# Minibinder design against a Holdemania GNAT acetyltransferase

The target was a GNAT-family acetyltransferase from Holdemania.

Target sequence: MNIKKMIGEKVILSPLDSREAERLVHWINDLEVTLGTTLAASNITLEKESEILKQMEQGGRDFLIIARDSKQPIGTCGITNWDPVNQWASVGIMIGDRNYHNQGCGSEALGLLCDYCLNLLNCHSVRLEVYSYNLPAIACYKKVGFEECGRYHQAKKIGGQWYDCIQMELFAEQFESRWVKPAVSRRQVKA

Starting binder sequence: SEEAEEIKKEAVAIMQMSSNGADMDEVRRRYREAKRRLREYGERTGQNDSYEIIALLLIRMHIP

Predicted complex (target, then binder):
Amino acid sequence: MNIKKMIGEKVILSPLDSREAERLVHWINDLEVTLGTTLAASNITLEKESEILKQMEQGGRDFLIIARDSKQPIGTCGITNWDPVNQWASVGIMIGDRNYHNQGCGSEALGLLCDYCLNLLNCHSVRLEVYSYNLPAIACYKKVGFEECGRYHQAKKIGGQWYDCIQMELFAEQFESRWVKPAVSRRQVKA
Amino acid sequence: SEEAEEIKKEAVAIMQMSSNGADMDEVRRRYREAKRRLREYGERTGQNDSYEIIALLLIRMHIP
């Protein structure tokens, strides 16, 4: 049974559960899943992934992405870095189930996570990185409201070719809250 | 080994600090030092299983 932390139309975000290590290790060893991530060259066993996930679930800012139609985990997302003084967070997302690629699940999951960062952690901005060859991911991030703010040139070599690492950012002022602010508004309605 | 466990504990501490709110300059400083210690450990030990687990933890942190 999955704990429902954030509920969208297509997906639910549930706290990361290390019991899903077998599912995650299949994703991490699948190039179609990892090509746009830092993990594409990884050769990881179930035992090593289980140990890593136990550490991550105790850290507390990582989520499983659950598809509402199948009730199955389809990916992960979470906060990688958070600076509460300068009020920014960096985030990551990976859709592991290929059947859910390019169907709006990634953008909805990322939108819920950004709402969490901007409206519960009170961040001024959210950040992420994306490799320049990963056009589907760039399109997904732009749909959420991210815009390129910089890049490291020739920061990723894959397939014998150099690509850029693009930095993208999203500011609280430009973000439409579909989870937190509606919840606040509902509490303000008298019976 | 005792050295590997110390490096792993530091890596875990950095991960938890970074994701739960921290001074990111301090996180970056500790992260760079942890990477240096891991590199030196791996040069002495031949990149055993302990080295690989710690390396994977550091990769997953995405410290800028």

All structures, and all judgments of whether a change helped, harmed or preserved binding, were computed rather than measured.

## Round 1: L57E and I59S

In binder helix 3, L57 rested against target I52 and Q55, while I59 grazed target T38 and L39. Given L57E and I59S, the binder was predicted to bind far worse, so the starting design remained the parent. The variant could not be placed reliably. Putting a charge beside the target's nonpolar I52 may have been costly, although neither replacement was tested alone.

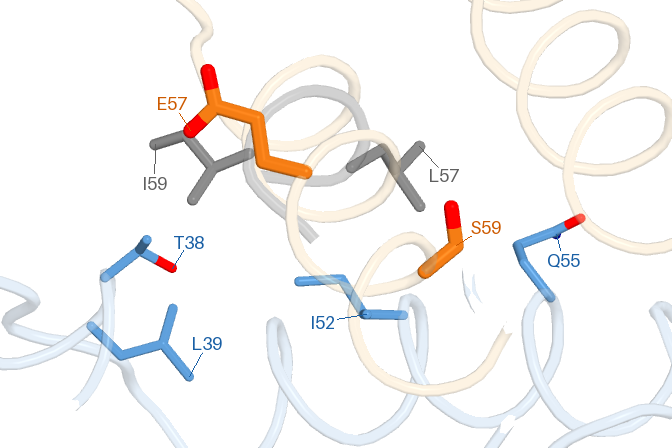
L57E and I59S overlaid on the parent's pose, with old side chains gray, new ones orange, and target T38, L39, I52 and Q55 blue. Only one of the repeated predictions is pictured each time, with dashes for its possible hydrogen bonds; the text goes by what most predictions agree on, which may be fewer bonds.

## Round 2: Q16H and L57V

Q16, in binder helix 1, lightly touched target Q58 and G59, and binder L57 lay against target I52 and Q55. The variant showed poorer predicted binding and was dropped. Binder H16 hydrogen-bonded to the target's Q55 backbone, but V57 hardly reached target I52. Binder I59 gained packing on target T38, while binder A22 and M61 lost their backbone hydrogen bonds. Valine may have been too short to fill leucine's space.

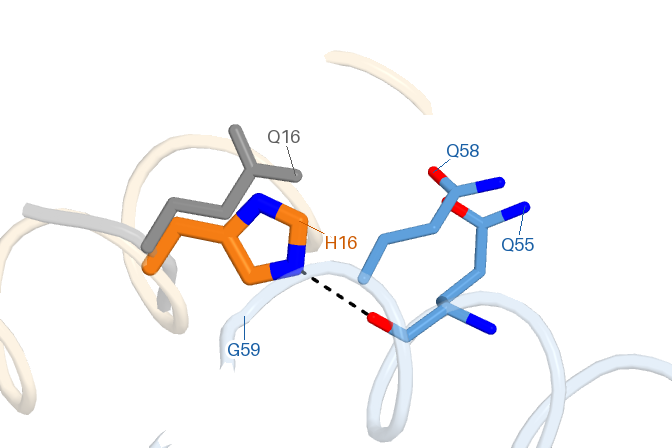
Q16H beside target Q55, Q58 and G59.

## Round 3: A22I and E52Q

Binder loop residue A22 shared a backbone hydrogen bond with target W82, and E52 in binder helix 3 formed a salt bridge with target K48. The model suggested that these replacements left affinity lower than before, and the parent was retained. No dependable bound structure emerged. Either neutralizing the glutamate or crowding the loop could have been responsible.

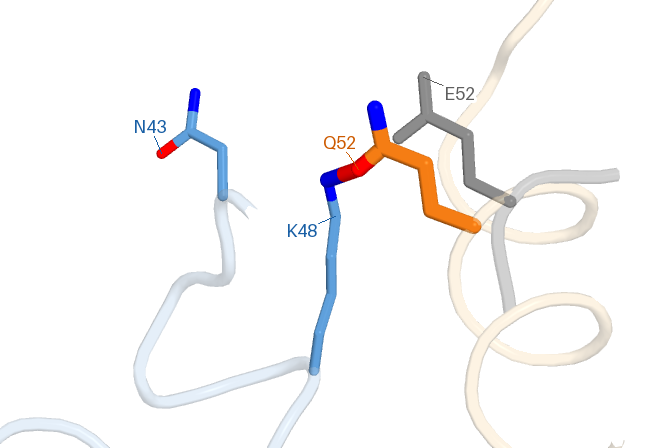
E52Q with target N43 and K48.

## Round 4: I53V and R60K

In binder helix 3, I53 contacted target K48 and E51, while R60 lay against target L39 and I52 and formed a salt bridge with target E49. The variant's modelled engagement faded sharply, and it was discarded. Its position on the target was uncertain. Both replacements kept the general chemistry but shortened the side chain, suggesting that reach or shape mattered at one or both sites.

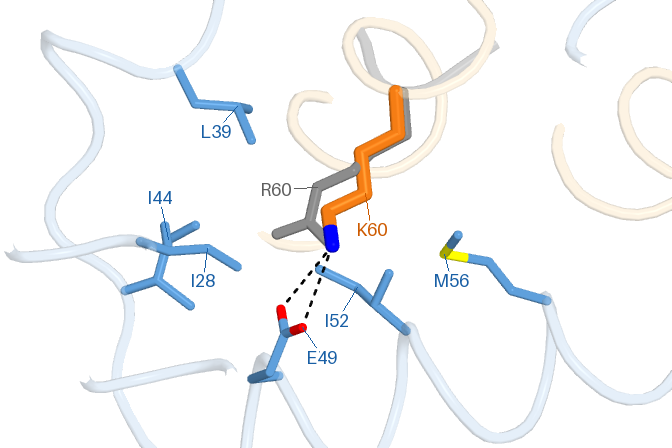
R60K among target L39, I44, E49 and I52.

## Round 5: M61L

M61, at the end of binder helix 3, hydrogen-bonded through its backbone to target N81. With M61L, the binder was expected to bind far worse, and methionine stayed. No reliable complex was obtained. Leucine has the same backbone groups, so the parent's contact did not explain the loss; methionine may have supported the binder's own fold.

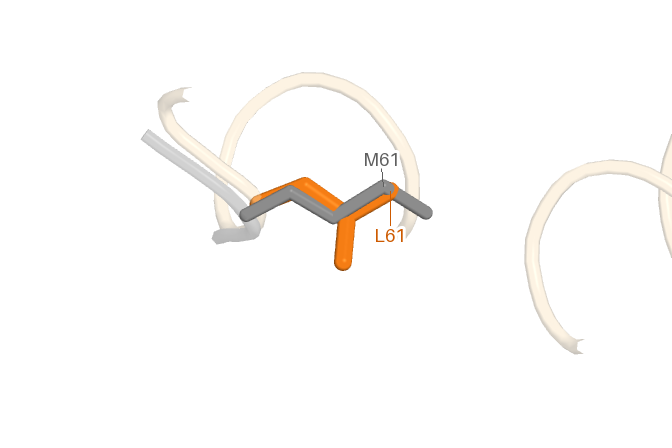
M61L overlaid on the parent's pose, with no target residue close enough to draw.

## Round 6: M24V and M61Y

M24, in binder helix 2, nestled against target N81, D83 and W88, and the binder's M61 backbone bonded to target N81. The variant showed much poorer computed binding and was set aside. Its binding geometry was unresolved. The result fitted the sensitivity of position 61 in round 5, though the shorter valine could also have lost packing.

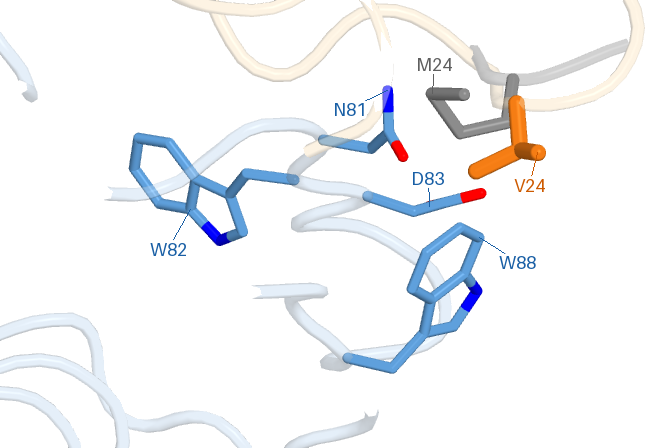
M24V overlaid on the parent's pose, near target N81, W82, D83 and W88.

## Round 7: K8Y and Q16H

In binder helix 1, K8 formed a salt bridge with target E51, and Q16 brushed target Q58 and G59. The model suggested that the pair left affinity higher than before, and the variant became the parent.

Binder Y8 packed against and hydrogen-bonded to target E51 and Q55. Binder H16 bonded to the target's Q55 backbone and rested on its Q58 and G59. The rings plausibly covered this target helix well enough to outweigh losing the salt bridge and binder A22's backbone bond. Q16H had also appeared in round 2, which cast suspicion on L57V there without proving that histidine helped here.

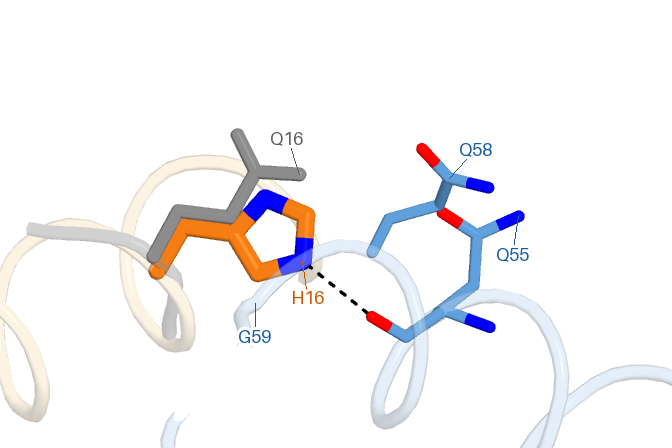
Q16H with target Q55, Q58 and G59.

## Round 8: S19H and R60V

S19, late in binder helix 1, touched target R61, while binder R60 engaged target L39, E49 and I52. Predicted engagement fell steeply, and neither replacement was kept. The model found no convincing placement. Valine could supply neither arginine's charge nor its reach, a likely cause, although histidine may have contributed.

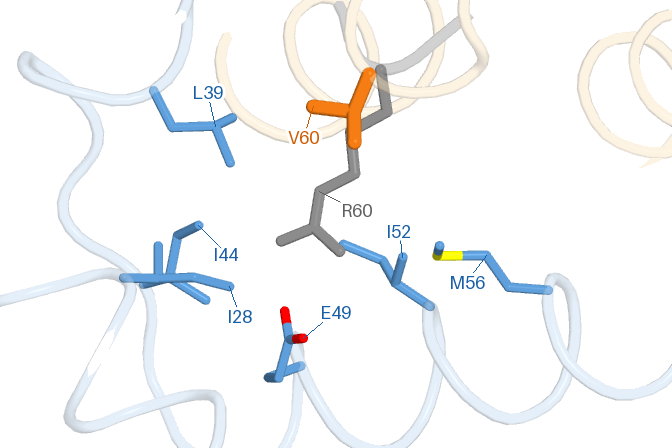
R60V overlaid on the parent's pose, among target L39, I44, E49 and I52.

## Round 9: E52L and R60A

Binder E52 and R60, both in helix 3, formed salt bridges with target K48 and E49, respectively. Given E52L and R60A, the binder was predicted to bind much worse, and the parent stood. No trustworthy pose resulted. Removing these complementary charges, along with arginine's packing, probably loosened the helix's hold.

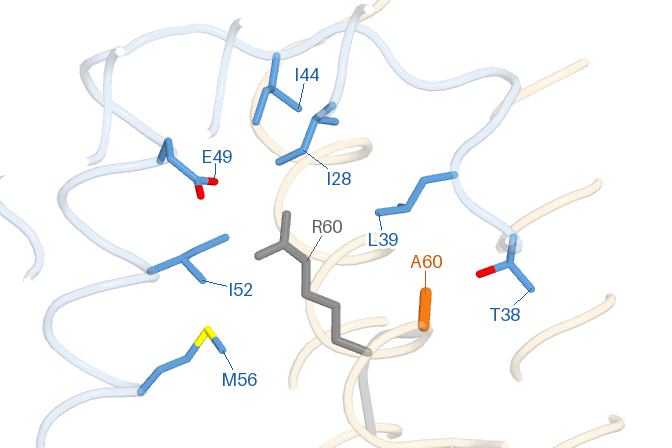
R60A near target T38, L39, E49 and I52.

## Round 10: L56Q

L56, in the middle of binder helix 3, sat against target I44 and I52. The L56Q variant showed better predicted binding and became the parent. Glutamine kept that packing and added a hydrogen bond to target S42, and the backbone bond between binder A22 and target W82 returned. Glutamine apparently suited this mixed surface, with its methylene groups meeting the isoleucines and its amide reaching a polar partner.

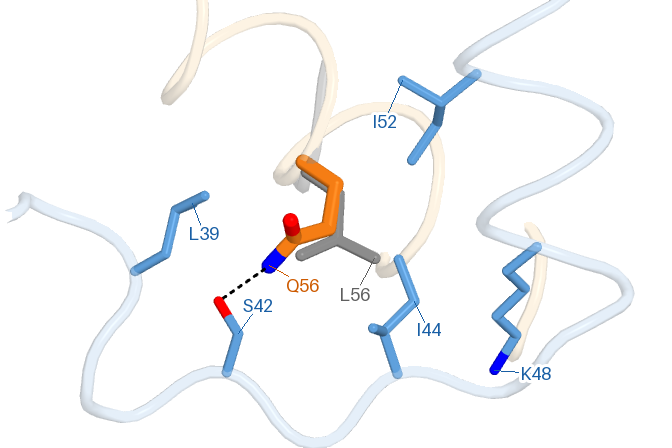
L56Q beside target S42, I44 and I52.

## Round 11: S19Y and D49W

Binder S19 contacted target R61, and D49 in binder helix 3 packed and formed a salt bridge with target K48. The model put affinity far lower than before, so the pair was rejected.

Binder Y19 lay against target G59 and R61, and binder W49 against target E47 and K48, without the salt bridge. Binder L57 and R60 gained packing, but Y8 and H16 lost some, and H16 lost its bond to the target's Q55 backbone. The bulky rings may have shifted helix 1 out of place.

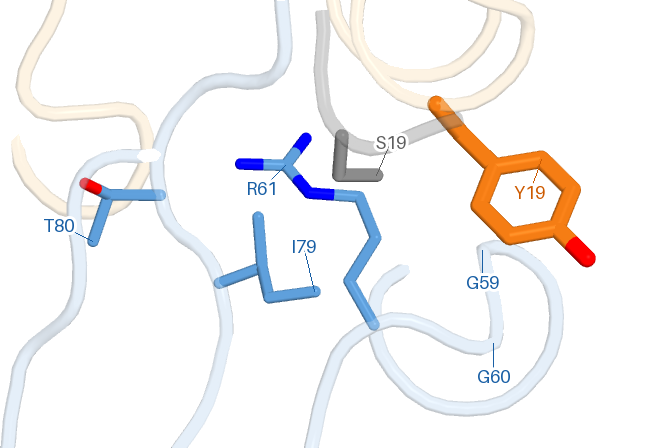
S19Y near target G59, R61 and T80.

## Round 12: S19R and N20Q

At the end of binder helix 1, S19 touched target R61, while N20 hydrogen-bonded to that residue and to the target's G59 backbone. The variant's modelled engagement intensified, and both replacements passed into the parent.

Binder R19 formed a salt bridge with target D62, packed against target R61 and T80, and bonded to that R61 through its backbone. Binder Q20 kept only the bond to target G59. The new charge pair was a plausible source of the gain, though the replacements were not separated.

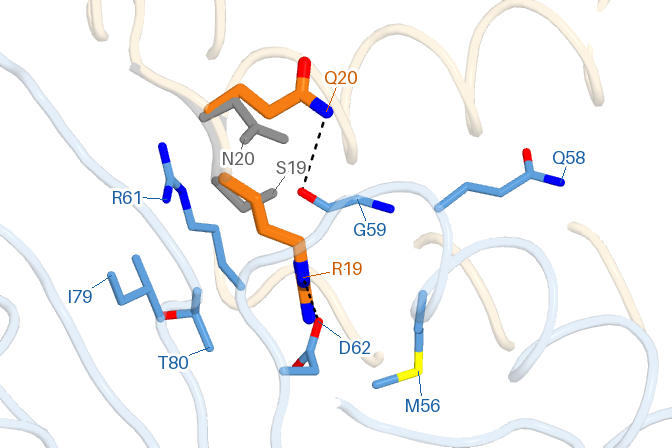
S19R and N20Q with target G59, R61, D62 and T80.

## Round 13: I59L

I59, in binder helix 3, made only glancing contact with target T38 and L39. With I59L, the binder was expected to bind about as well as the parent, which was retained. Leucine settled more closely against both residues, but the extra packing apparently added little.

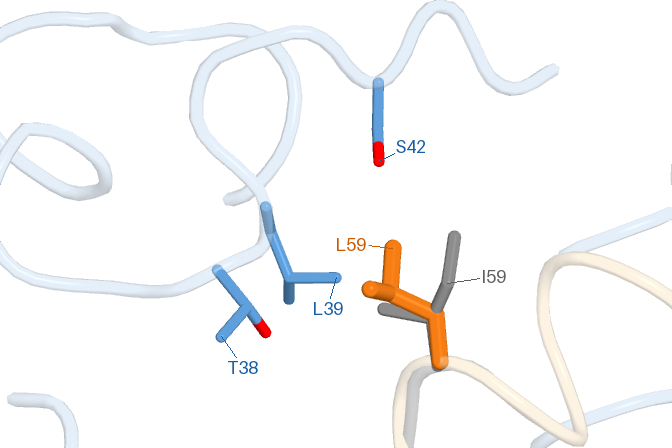
I59L beside target T38, L39 and S42.

## Round 14: N48D

N48, in the binder loop before helix 3, had no consistent contact with the target. The N48D variant showed essentially unchanged computed binding and was not adopted. Aspartate also found no lasting partner, which probably explained why the added charge mattered little.

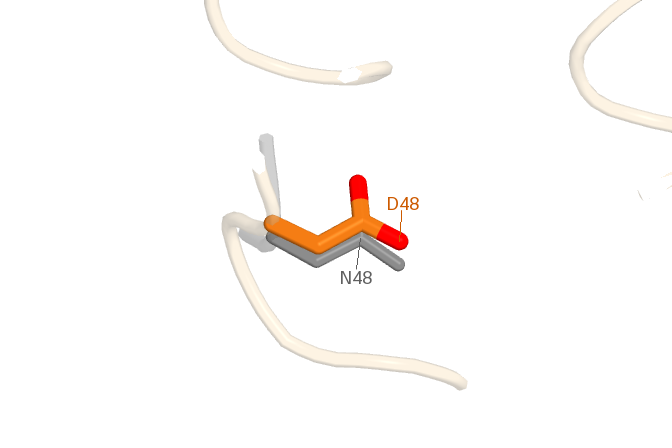
N48D, with no target residue near enough to draw.

## Round 15: P64L

P64, the binder's last residue, skimmed target N81 and W88. The model suggested that P64L left affinity about where it was, and proline stayed. Leucine contacted target S90 and E129 and bonded through its backbone to target N81, while binder S18 lost its own bond to that asparagine. The gains and the loss may have cancelled.

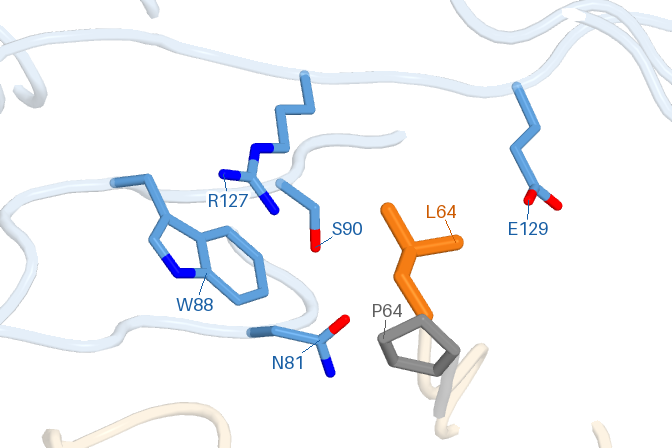
P64L among target N81, W88, S90 and E129.

## Round 16: R19Y

Binder R19 paired with target D62, lay along target R61 and T80, and made a backbone bond to that R61. Predicted engagement faded markedly with R19Y, so arginine was kept.

Tyrosine preserved the backbone bond and packed against target G59 and R61, but offered target D62 only a hydrogen bond. Binder Q20 and A22 lost their bonds to the target backbone, and binder Y8 lost packing on target E51. Beyond removing the charge, the rigid ring probably disturbed helix 1, consistent with round 11.

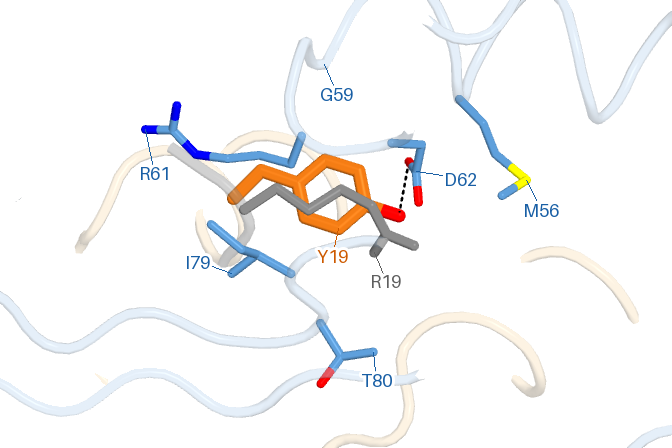
R19Y with target G59, R61, D62 and T80.

## Round 17: M15Q and P64H

M15, in binder helix 1, rested on target Q55 and M56, and binder P64 grazed target N81 and W88. Given both replacements, the binder was predicted to bind worse, and the parent remained.

Binder Q15 kept only the contact with target M56, while binder H64 packed and hydrogen-bonded with target E129. Binder L57 gained packing, but R19 and I53 each lost some. Giving up methionine's nonpolar surface was a possible cause, though histidine's share was unknown.

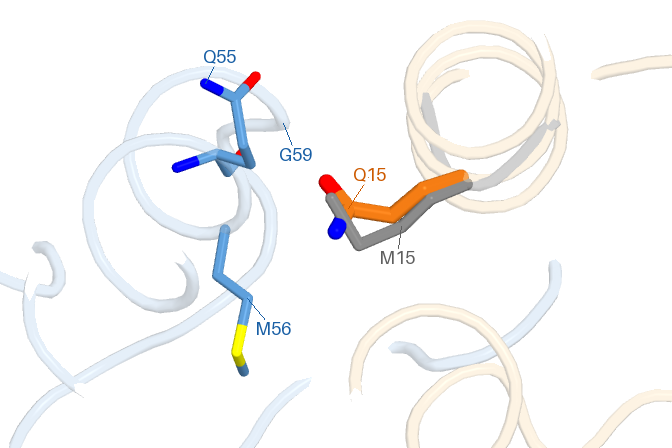
M15Q beside target Q55, M56 and G59.

## Round 18: H16N and I53N

Binder H16 bonded to the target's Q55 backbone and covered its G59, while binder I53 pressed against target E51 and I52. The variant showed far poorer predicted binding and was dropped. Binder N16 scarcely reached target Q55 and G59, binder N53 only brushed target K48, and binder Y8 and D49 also lost contacts. The small, polar asparagines likely left the interface underfilled.

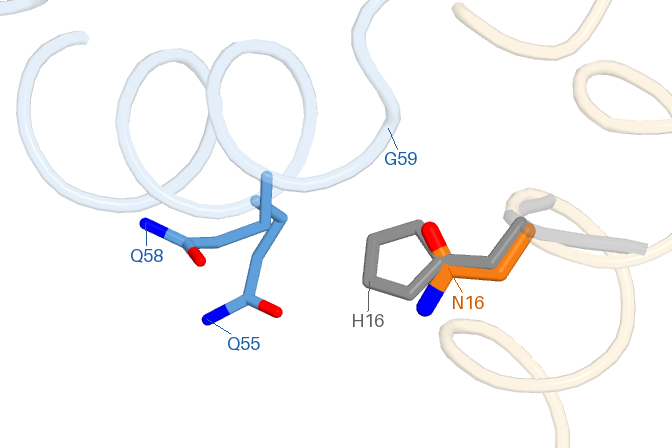
H16N near target Q55, Q58 and G59.

## Final design

The best design was the round 12 variant, carrying K8Y, Q16H, S19R, N20Q and L56Q. It was predicted to bind far better than the start, with a confidently modelled interface.

Final binder sequence: SEEAEEIYKEAVAIMHMSRQGADMDEVRRRYREAKRRLREYGERTGQNDSYEIIAQLLIRMHIP

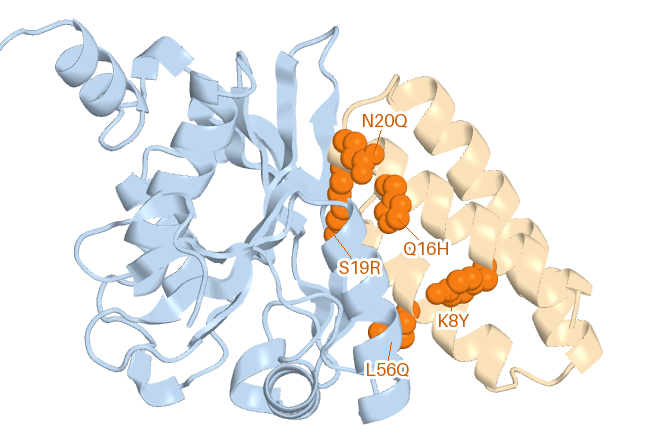
The final complex, with the target pale blue, the binder pale orange and side chains changed from the start as orange spheres.

## What the predictions favored

On binder helix 1, the predictions favored hydrogen-bonding rings at 8 and 16, introduced together, against target E51, Q55 and G59, with nonpolar V12 and M15 between them. Position 19 did best with a long, positive side chain reaching target D62, accompanied by Q20. Binder S18, A22 and M24 held the target strands around N81 and W82.

On binder helix 3, the favored pattern was acidic residues at 49 and 52 facing target K48, full-sized hydrophobic residues at 53 and 57 against target I52, and arginine at 60 pairing with target E49. That evidence came from paired replacements, whereas single ones supported glutamine over leucine at 56 and methionine over leucine at 61.

The clearest things to avoid in the binder were tyrosine at 19 and leucine at 61. Every variant that replaced R60, removed an acid facing target K48, or made 53 or 57 smaller or polar also had poorer predicted binding. The single replacements at 48, 59 and 64 were tolerated without benefit, even when they added contacts.